Binder design against dephospho-CoA kinase

Target, dephospho-CoA kinase from Gammaproteobacteria: MTRFVVGLTGGIGSGKTAVSNRFLAKNITVADADIAARSVVAKGTETLEIIRNRLGDDIIDSTGELDRPKMRTLVFGKPDIRQWLESITHGPIMNLLRQTLADASSPYALLVLSAGTGRTPLINRMLVVDAPLELQKQRVAARDHSAPETIDAIIAAQPTRAARLALADDIIDNSGLPTALDKQVETLHQQYLRFADYD

Starting minibinder, 80 residues: MKKKRKKIEVDEEFLKRLRKLREEIEEIYMKYFPEKSQESFFVFEIILDQILGPDPEDAPEFYGKVLEQLLEDLEKAAKE

The two are predicted to dock like this:
Amino acid sequence: MTRFVVGLTGGIGSGKTAVSNRFLAKNITVADADIAARSVVAKGTETLEIIRNRLGDDIIDSTGELDRPKMRTLVFGKPDIRQWLESITHGPIMNLLRQTLADASSPYALLVLSAGTGRTPLINRMLVVDAPLELQKQRVAARDHSAPETIDAIIAAQPTRAARLALADDIIDNSGLPTALDKQVETLHQQYLRFADYD
Amino acid sequence: MKKKRKKIEVDEEFLKRLRKLREEIEEIYMKYFPEKSQESFFVFEIILDQILGPDPEDAPEFYGKVLEQLLEDLEKAAKE
């Protein structure tokens, strides 16, 4: 049985969480691709054991988790290792997401995506949370206490605002006060309920 | 004595390079892969960002390397 799934994405500091929380308050299941990715390589997983067997115990830290700094060094030095890592993590990530969405009891579900813009067969519709660049920077600085130049670099590496908006089926404008989201979310919620009835 | 790791200076030239890499990636993607853009970018971004993602202080160097590798992969795929 196919579930209607709305992907939710946006640039760093655009307010994806504020939007997803409003859908959650309407009893809509919210799955998160970032959480799924971290979960599949967590301590005790089969995927982490596969990584240990290929790369050795040195990539496991003292708590039993993946040593990310060491893993980054290996991956950036060796394209074959990066491609291998992708090949062994893709299936588990996608299976966990499919299971979470299949277990949802709501009429439709949200899938929160990274700041990137990739589409997946898992989603039927893409919702983009949009905010002006300077507001994104202000929100990240207040939240993370990161240096302005670090924030600028992260934003520069992400998909451009124009590219992100071009892939959107729907857009939420988060340039105003948080309360301005309530009506936009309600309108989209009613639309998604209708799509879920006819999908 | 252990060699001290030198952090990348994030100046205007570094930012211009990141923007250029991103623009080149998007141009190749829109020109050669409009029908296939969704799945490969989805997997690539999730894996690299969430599994390997750095502390903020290392983020500029990390994303610079990520964009370089992505551009290389897309250029190879565009030749197919």

The binder's second helix lies against target Ala33, Ala37, His90 and Met94. Its third helix meets target Arg72, Phe76 and Arg82, and its first and third flank target Ala153 to Ala157. All structures and binding effects here come from computation, not measurement. The starting design is the initial lead.

1. Problem: Assess whether phenylalanine in place of Lys4, with leucine in place of Tyr63, damages predicted binding. Solution: It does, severely. Position 4 has no steady contact either way, while Leu63 keeps tyrosine's partners, target Ile154 and Ala157. The smaller side chain may fill that space less well, but neither mutation is tested alone.

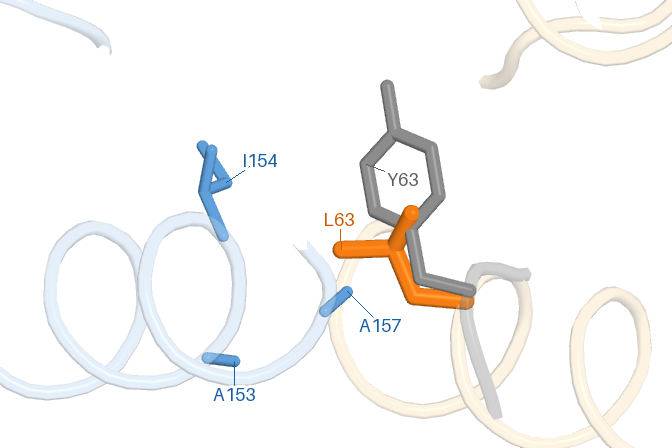
Leucine in place of Tyr63 near target Ala153, Ile154 and Ala157, with the old side chain gray, the new orange and the target blue. These views use one predicted model apiece and draw its polar contacts as dashes; the text counts only contacts that most of the models share.

2. Problem: Suppose leucine goes in place of Gln38. What happens to predicted binding? Solution: It stays put. This second-helix position still rests against target Arg119 and adds Gly118, so glutamine's amide seems dispensable. The current lead stands.

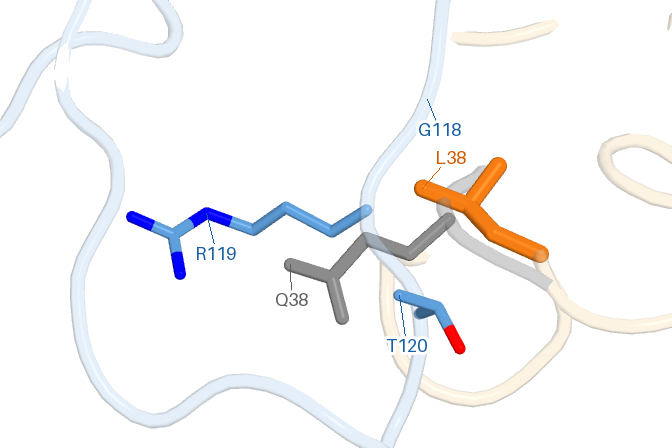
Leucine in place of Gln38, with target Gly118, Arg119 and Thr120.

3. Problem: Consider isoleucine in place of Lys2 and asparagine in place of Asp49. Do they raise, lower or preserve predicted binding? Solution: They lower it sharply. Position 2 makes no lasting contact, and position 49 loses only a glancing touch on target Ser114. The contacts don't explain so large a drop.

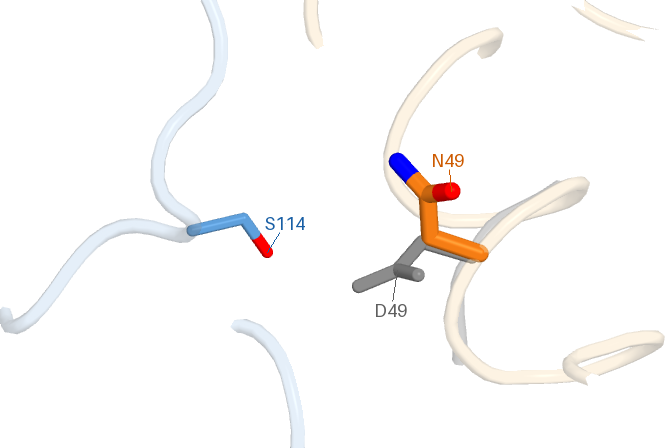
Asparagine in place of Asp49, with target Ser114.

4. Problem: With isoleucine in place of Lys2 and methionine in place of Gln69, would the modelled complex be more or less stable? Solution: About equally stable, so neither is kept. In the third helix, Met69 stays against target Phe76 and trades a hydrogen bond to target Arg82 for packing. Ile2 appears tolerable here, casting suspicion on Asn49 in variant 3.

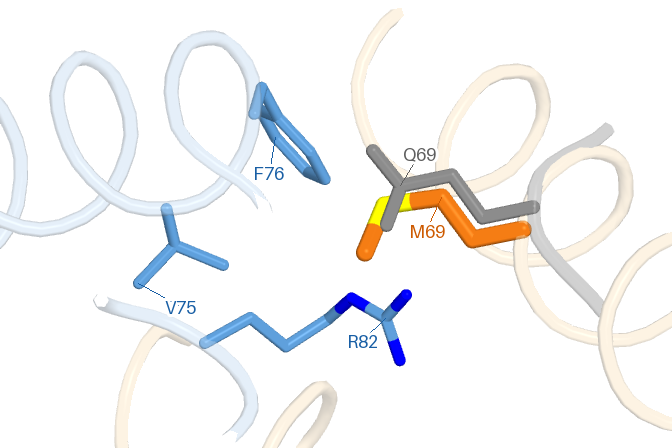
Methionine in place of Gln69, with target Val75, Phe76 and Arg82.

5. Problem: Is lysine in place of Ser40, with glycine in place of Gln50, a predicted upgrade or downgrade? Solution: An upgrade, and both mutations enter the current lead. Lys40 finds no steady partner. Gln50 hydrogen-bonded to target Asp34, Arg38 and Arg68; Gly50 bonds to both arginines through its backbone. Removing the side chain may let the second helix settle differently, though either mutation could be responsible.

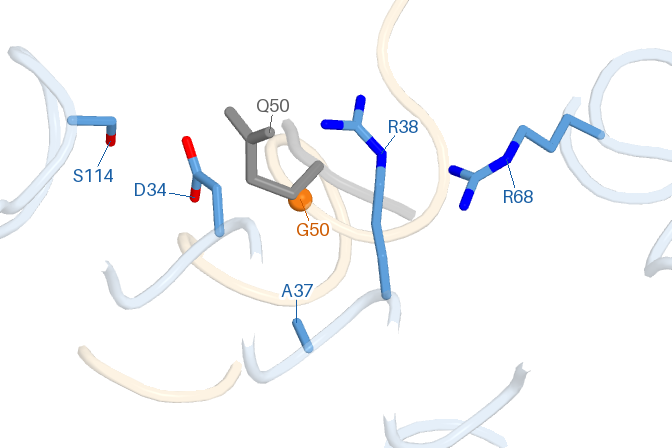
Glycine in place of Gln50, with target Asp34, Ala37, Arg38, Arg68 and Ser114.

6. Problem: True or false: threonine in place of Gly50, with tyrosine in place of Ile51, changes predicted binding very little. Solution: False; it deteriorates. Thr50 hydrogen-bonds to target Asp34 and Tyr51 reaches target Leu66 and Thr89, but these positions lose their backbone bonds to target Arg38 and Arg68. Extra bulk may unseat this end of the helix.

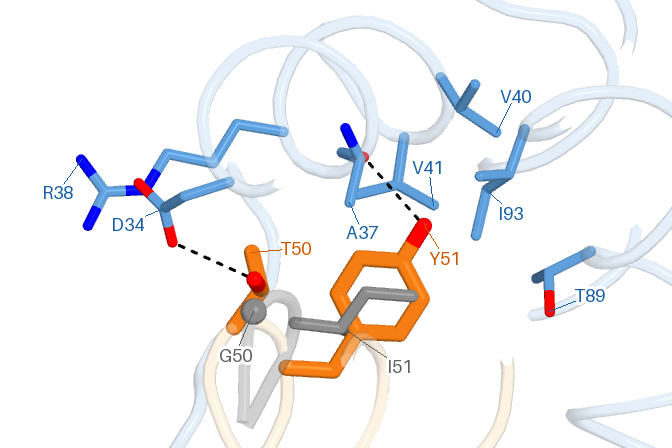
Threonine in place of Gly50 and tyrosine in place of Ile51, with target Asp34, Ala37, Arg38, Val41 and Thr89.

7. Problem: Assess whether tryptophan in place of Leu18, with isoleucine in place of Arg22, harms predicted binding. Solution: It does, greatly, and no reliable pose emerges. In the first helix, Leu18 sat against target Ala153 and Ala156, while Arg22 hydrogen-bonded to the backbone of target Ala157. Tryptophan may be too large, and isoleucine's side chain cannot hydrogen-bond.

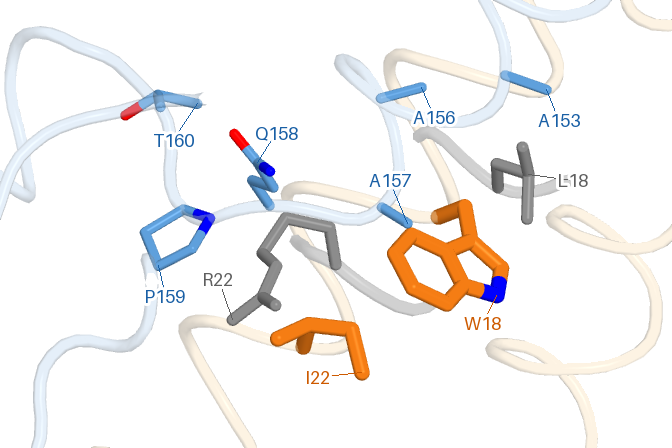
Tryptophan in place of Leu18 and isoleucine in place of Arg22, with target Ala153 and Ala156 to Thr160.

8. Problem: Introduce valine in place of Ile8 and phenylalanine in place of Leu48. What happens to predicted binding? Solution: It increases, and both join the current lead. Loop position 8 has no steady contact. Leu48 only grazed target Phe76, whereas Phe48 packs against target Val75, Phe76 and Arg82. The ring filling this patch is the likelier cause.

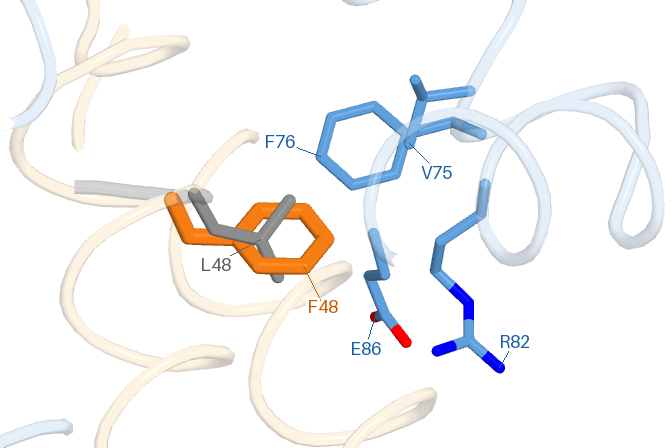
Phenylalanine in place of Leu48, with target Val75, Phe76, Arg82 and Glu86.

9. Problem: Does tyrosine in place of Phe62 raise, lower or preserve predicted binding? Solution: It preserves it. Either ring lies against target Arg72 and Phe76 from the third helix, and the hydroxyl gains no partner. The current lead keeps phenylalanine.

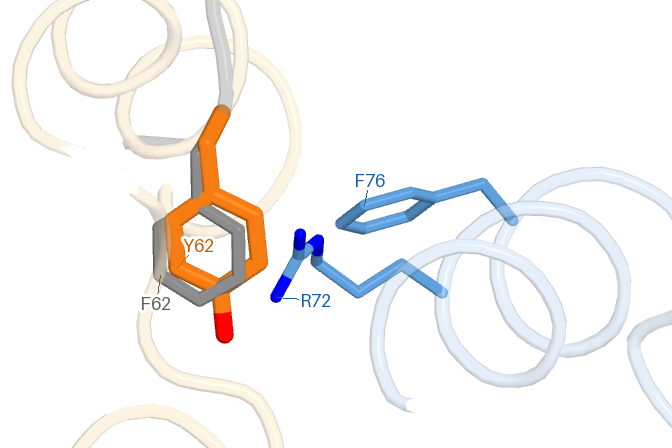
Tyrosine in place of Phe62, with target Arg72 and Phe76.

10. Problem: With glutamate in place of Leu15 and glutamine in place of Glu39, would the modelled complex be more or less stable? Solution: Less stable. Leu15 packed against target Asp152 and Ala153; glutamate brings a negative charge beside that aspartate. Position 39 exchanges its hydrogen bond to target His90 and contact with Met94 for packing against target Pro121. Either change could cost binding.

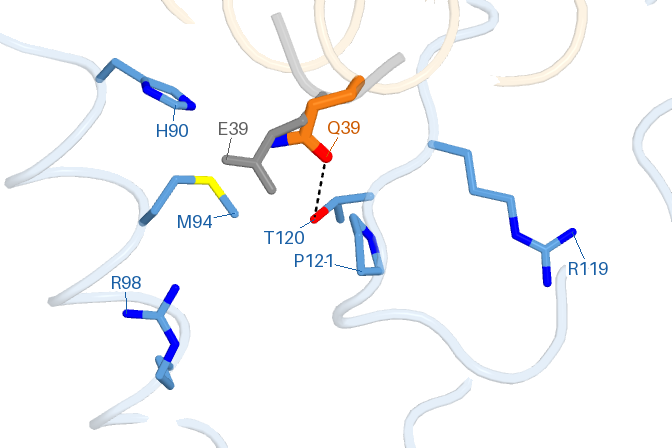
Glutamine in place of Glu39, with target His90, Met94, Arg98 and Pro121.

11. Problem: Is arginine in place of Phe62 a predicted upgrade or downgrade? Solution: A large downgrade. Arg62 still touches target Phe76 but puts a positive charge beside target Arg72, where the ring used to pack. Since tyrosine is tolerated, repulsion and the missing ring are plausible causes.

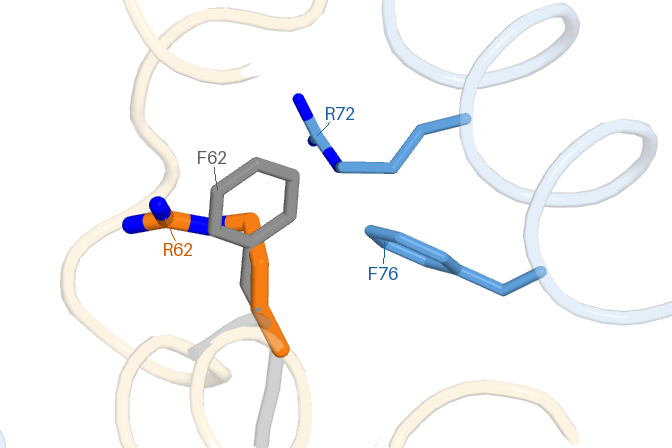
Arginine in place of Phe62, with target Arg72 and Phe76.

12. Problem: True or false: proline in place of Gly53 changes predicted binding very little. Solution: False; it improves, and this variant becomes the current lead. The position keeps its backbone hydrogen bond to target Arg72 and loses one to target Arg68. Those contacts don't explain the gain; proline may stiffen the loop after the second helix.

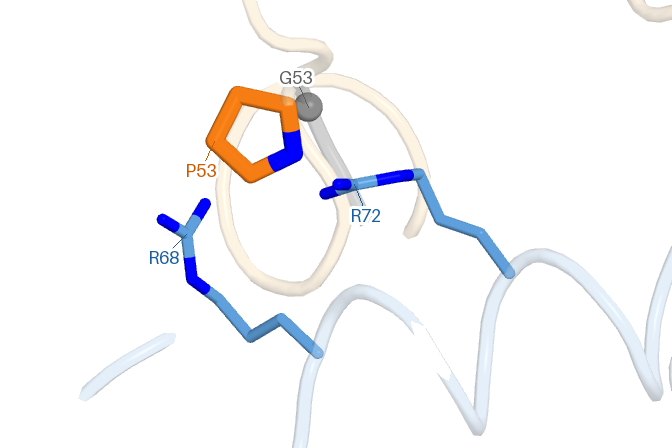
Proline in place of Gly53, with target Arg68 and Arg72.

13. Problem: Assess whether isoleucine in place of Tyr29, with tyrosine in place of Leu67, damages predicted binding. Solution: It does, badly. Tyr67 adds a backbone hydrogen bond at leucine's partner, target Ala157, but binder Glu26 loses its hold on target Thr160. Position 29 has no steady target contact, so the pair may disturb how the binder's helices pack.

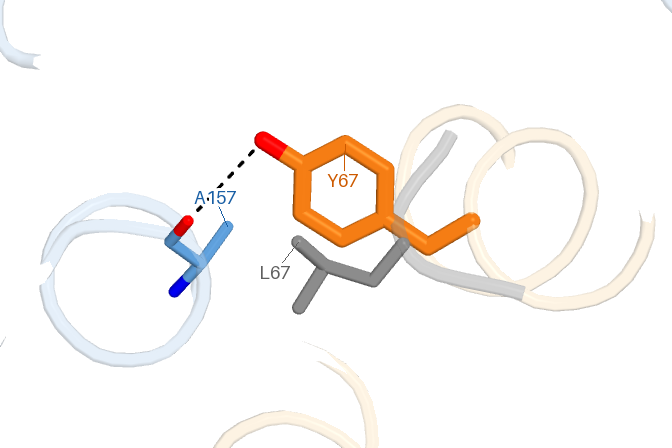
Tyrosine in place of Leu67, with target Ala157.

14. Problem: Introduce asparagine in place of Asp49 and histidine in place of Lys65. What happens to predicted binding? Solution: It holds steady, and neither is kept. Asn49 retains the hydrogen bond Asp49 now makes to target Ser114, without a like charge near target Asp34. His65, like lysine, touches target Phe76. Given variant 3, asparagine's effect may depend on the surrounding sequence.

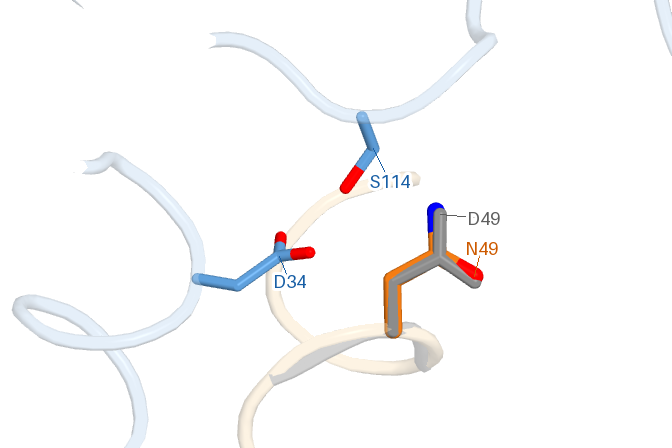
Asparagine in place of Asp49, with target Asp34 and Ser114.

15. Problem: Consider leucine in place of Phe44 and glutamate in place of Leu67. Do they raise, lower or preserve predicted binding? Solution: They lower it steeply. Position 44 shifts from target Arg82 to Glu86, and Glu67 scarcely reaches target Ala157, a nonpolar partner better suited to leucine. The mutations' shares of the loss cannot be separated.

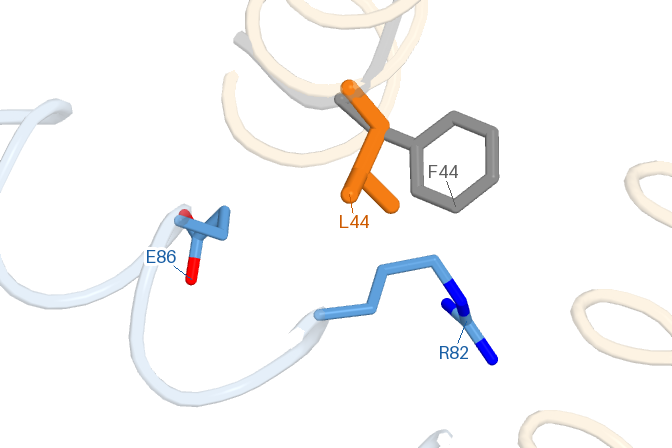
Leucine in place of Phe44, with target Arg82 and Glu86.

The best design is variant 12, carrying Val8, Lys40, Phe48, Gly50 and Pro53, and it is predicted to bind far better than the start: MKKKRKKVEVDEEFLKRLRKLREEIEEIYMKYFPEKSQEKFFVFEIIFDGILPPDPEDAPEFYGKVLEQLLEDLEKAAKE

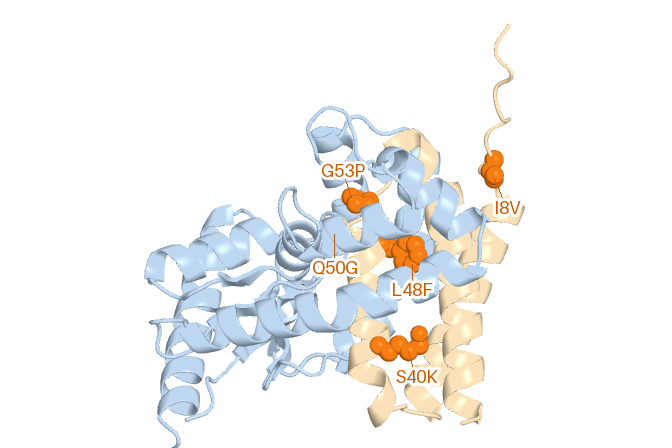
The final complex, target pale blue and binder pale orange, with side chains that differ from the start as orange spheres.

The predictions favor a nonpolar second-helix face, with binder Phe42, Val43 and Ile46 against target Ala33, Met94 and Ile93. They favor aromatic rings at binder positions 48 and 62 around target Phe76, and proline at 53. From paired mutations, they more tentatively favor glycine at 50 and keeping Leu15, Leu18, Phe44, Ile51, Tyr63 and Leu67. Binder Arg22, Glu26 and Glu39 supply hydrogen bonds to target Ala157, Thr160 and His90, respectively.

They disfavor positive charge at binder position 62 and, less certainly, negative charge at 15 or 67 and extra bulk at 18, 50, 51 or 67.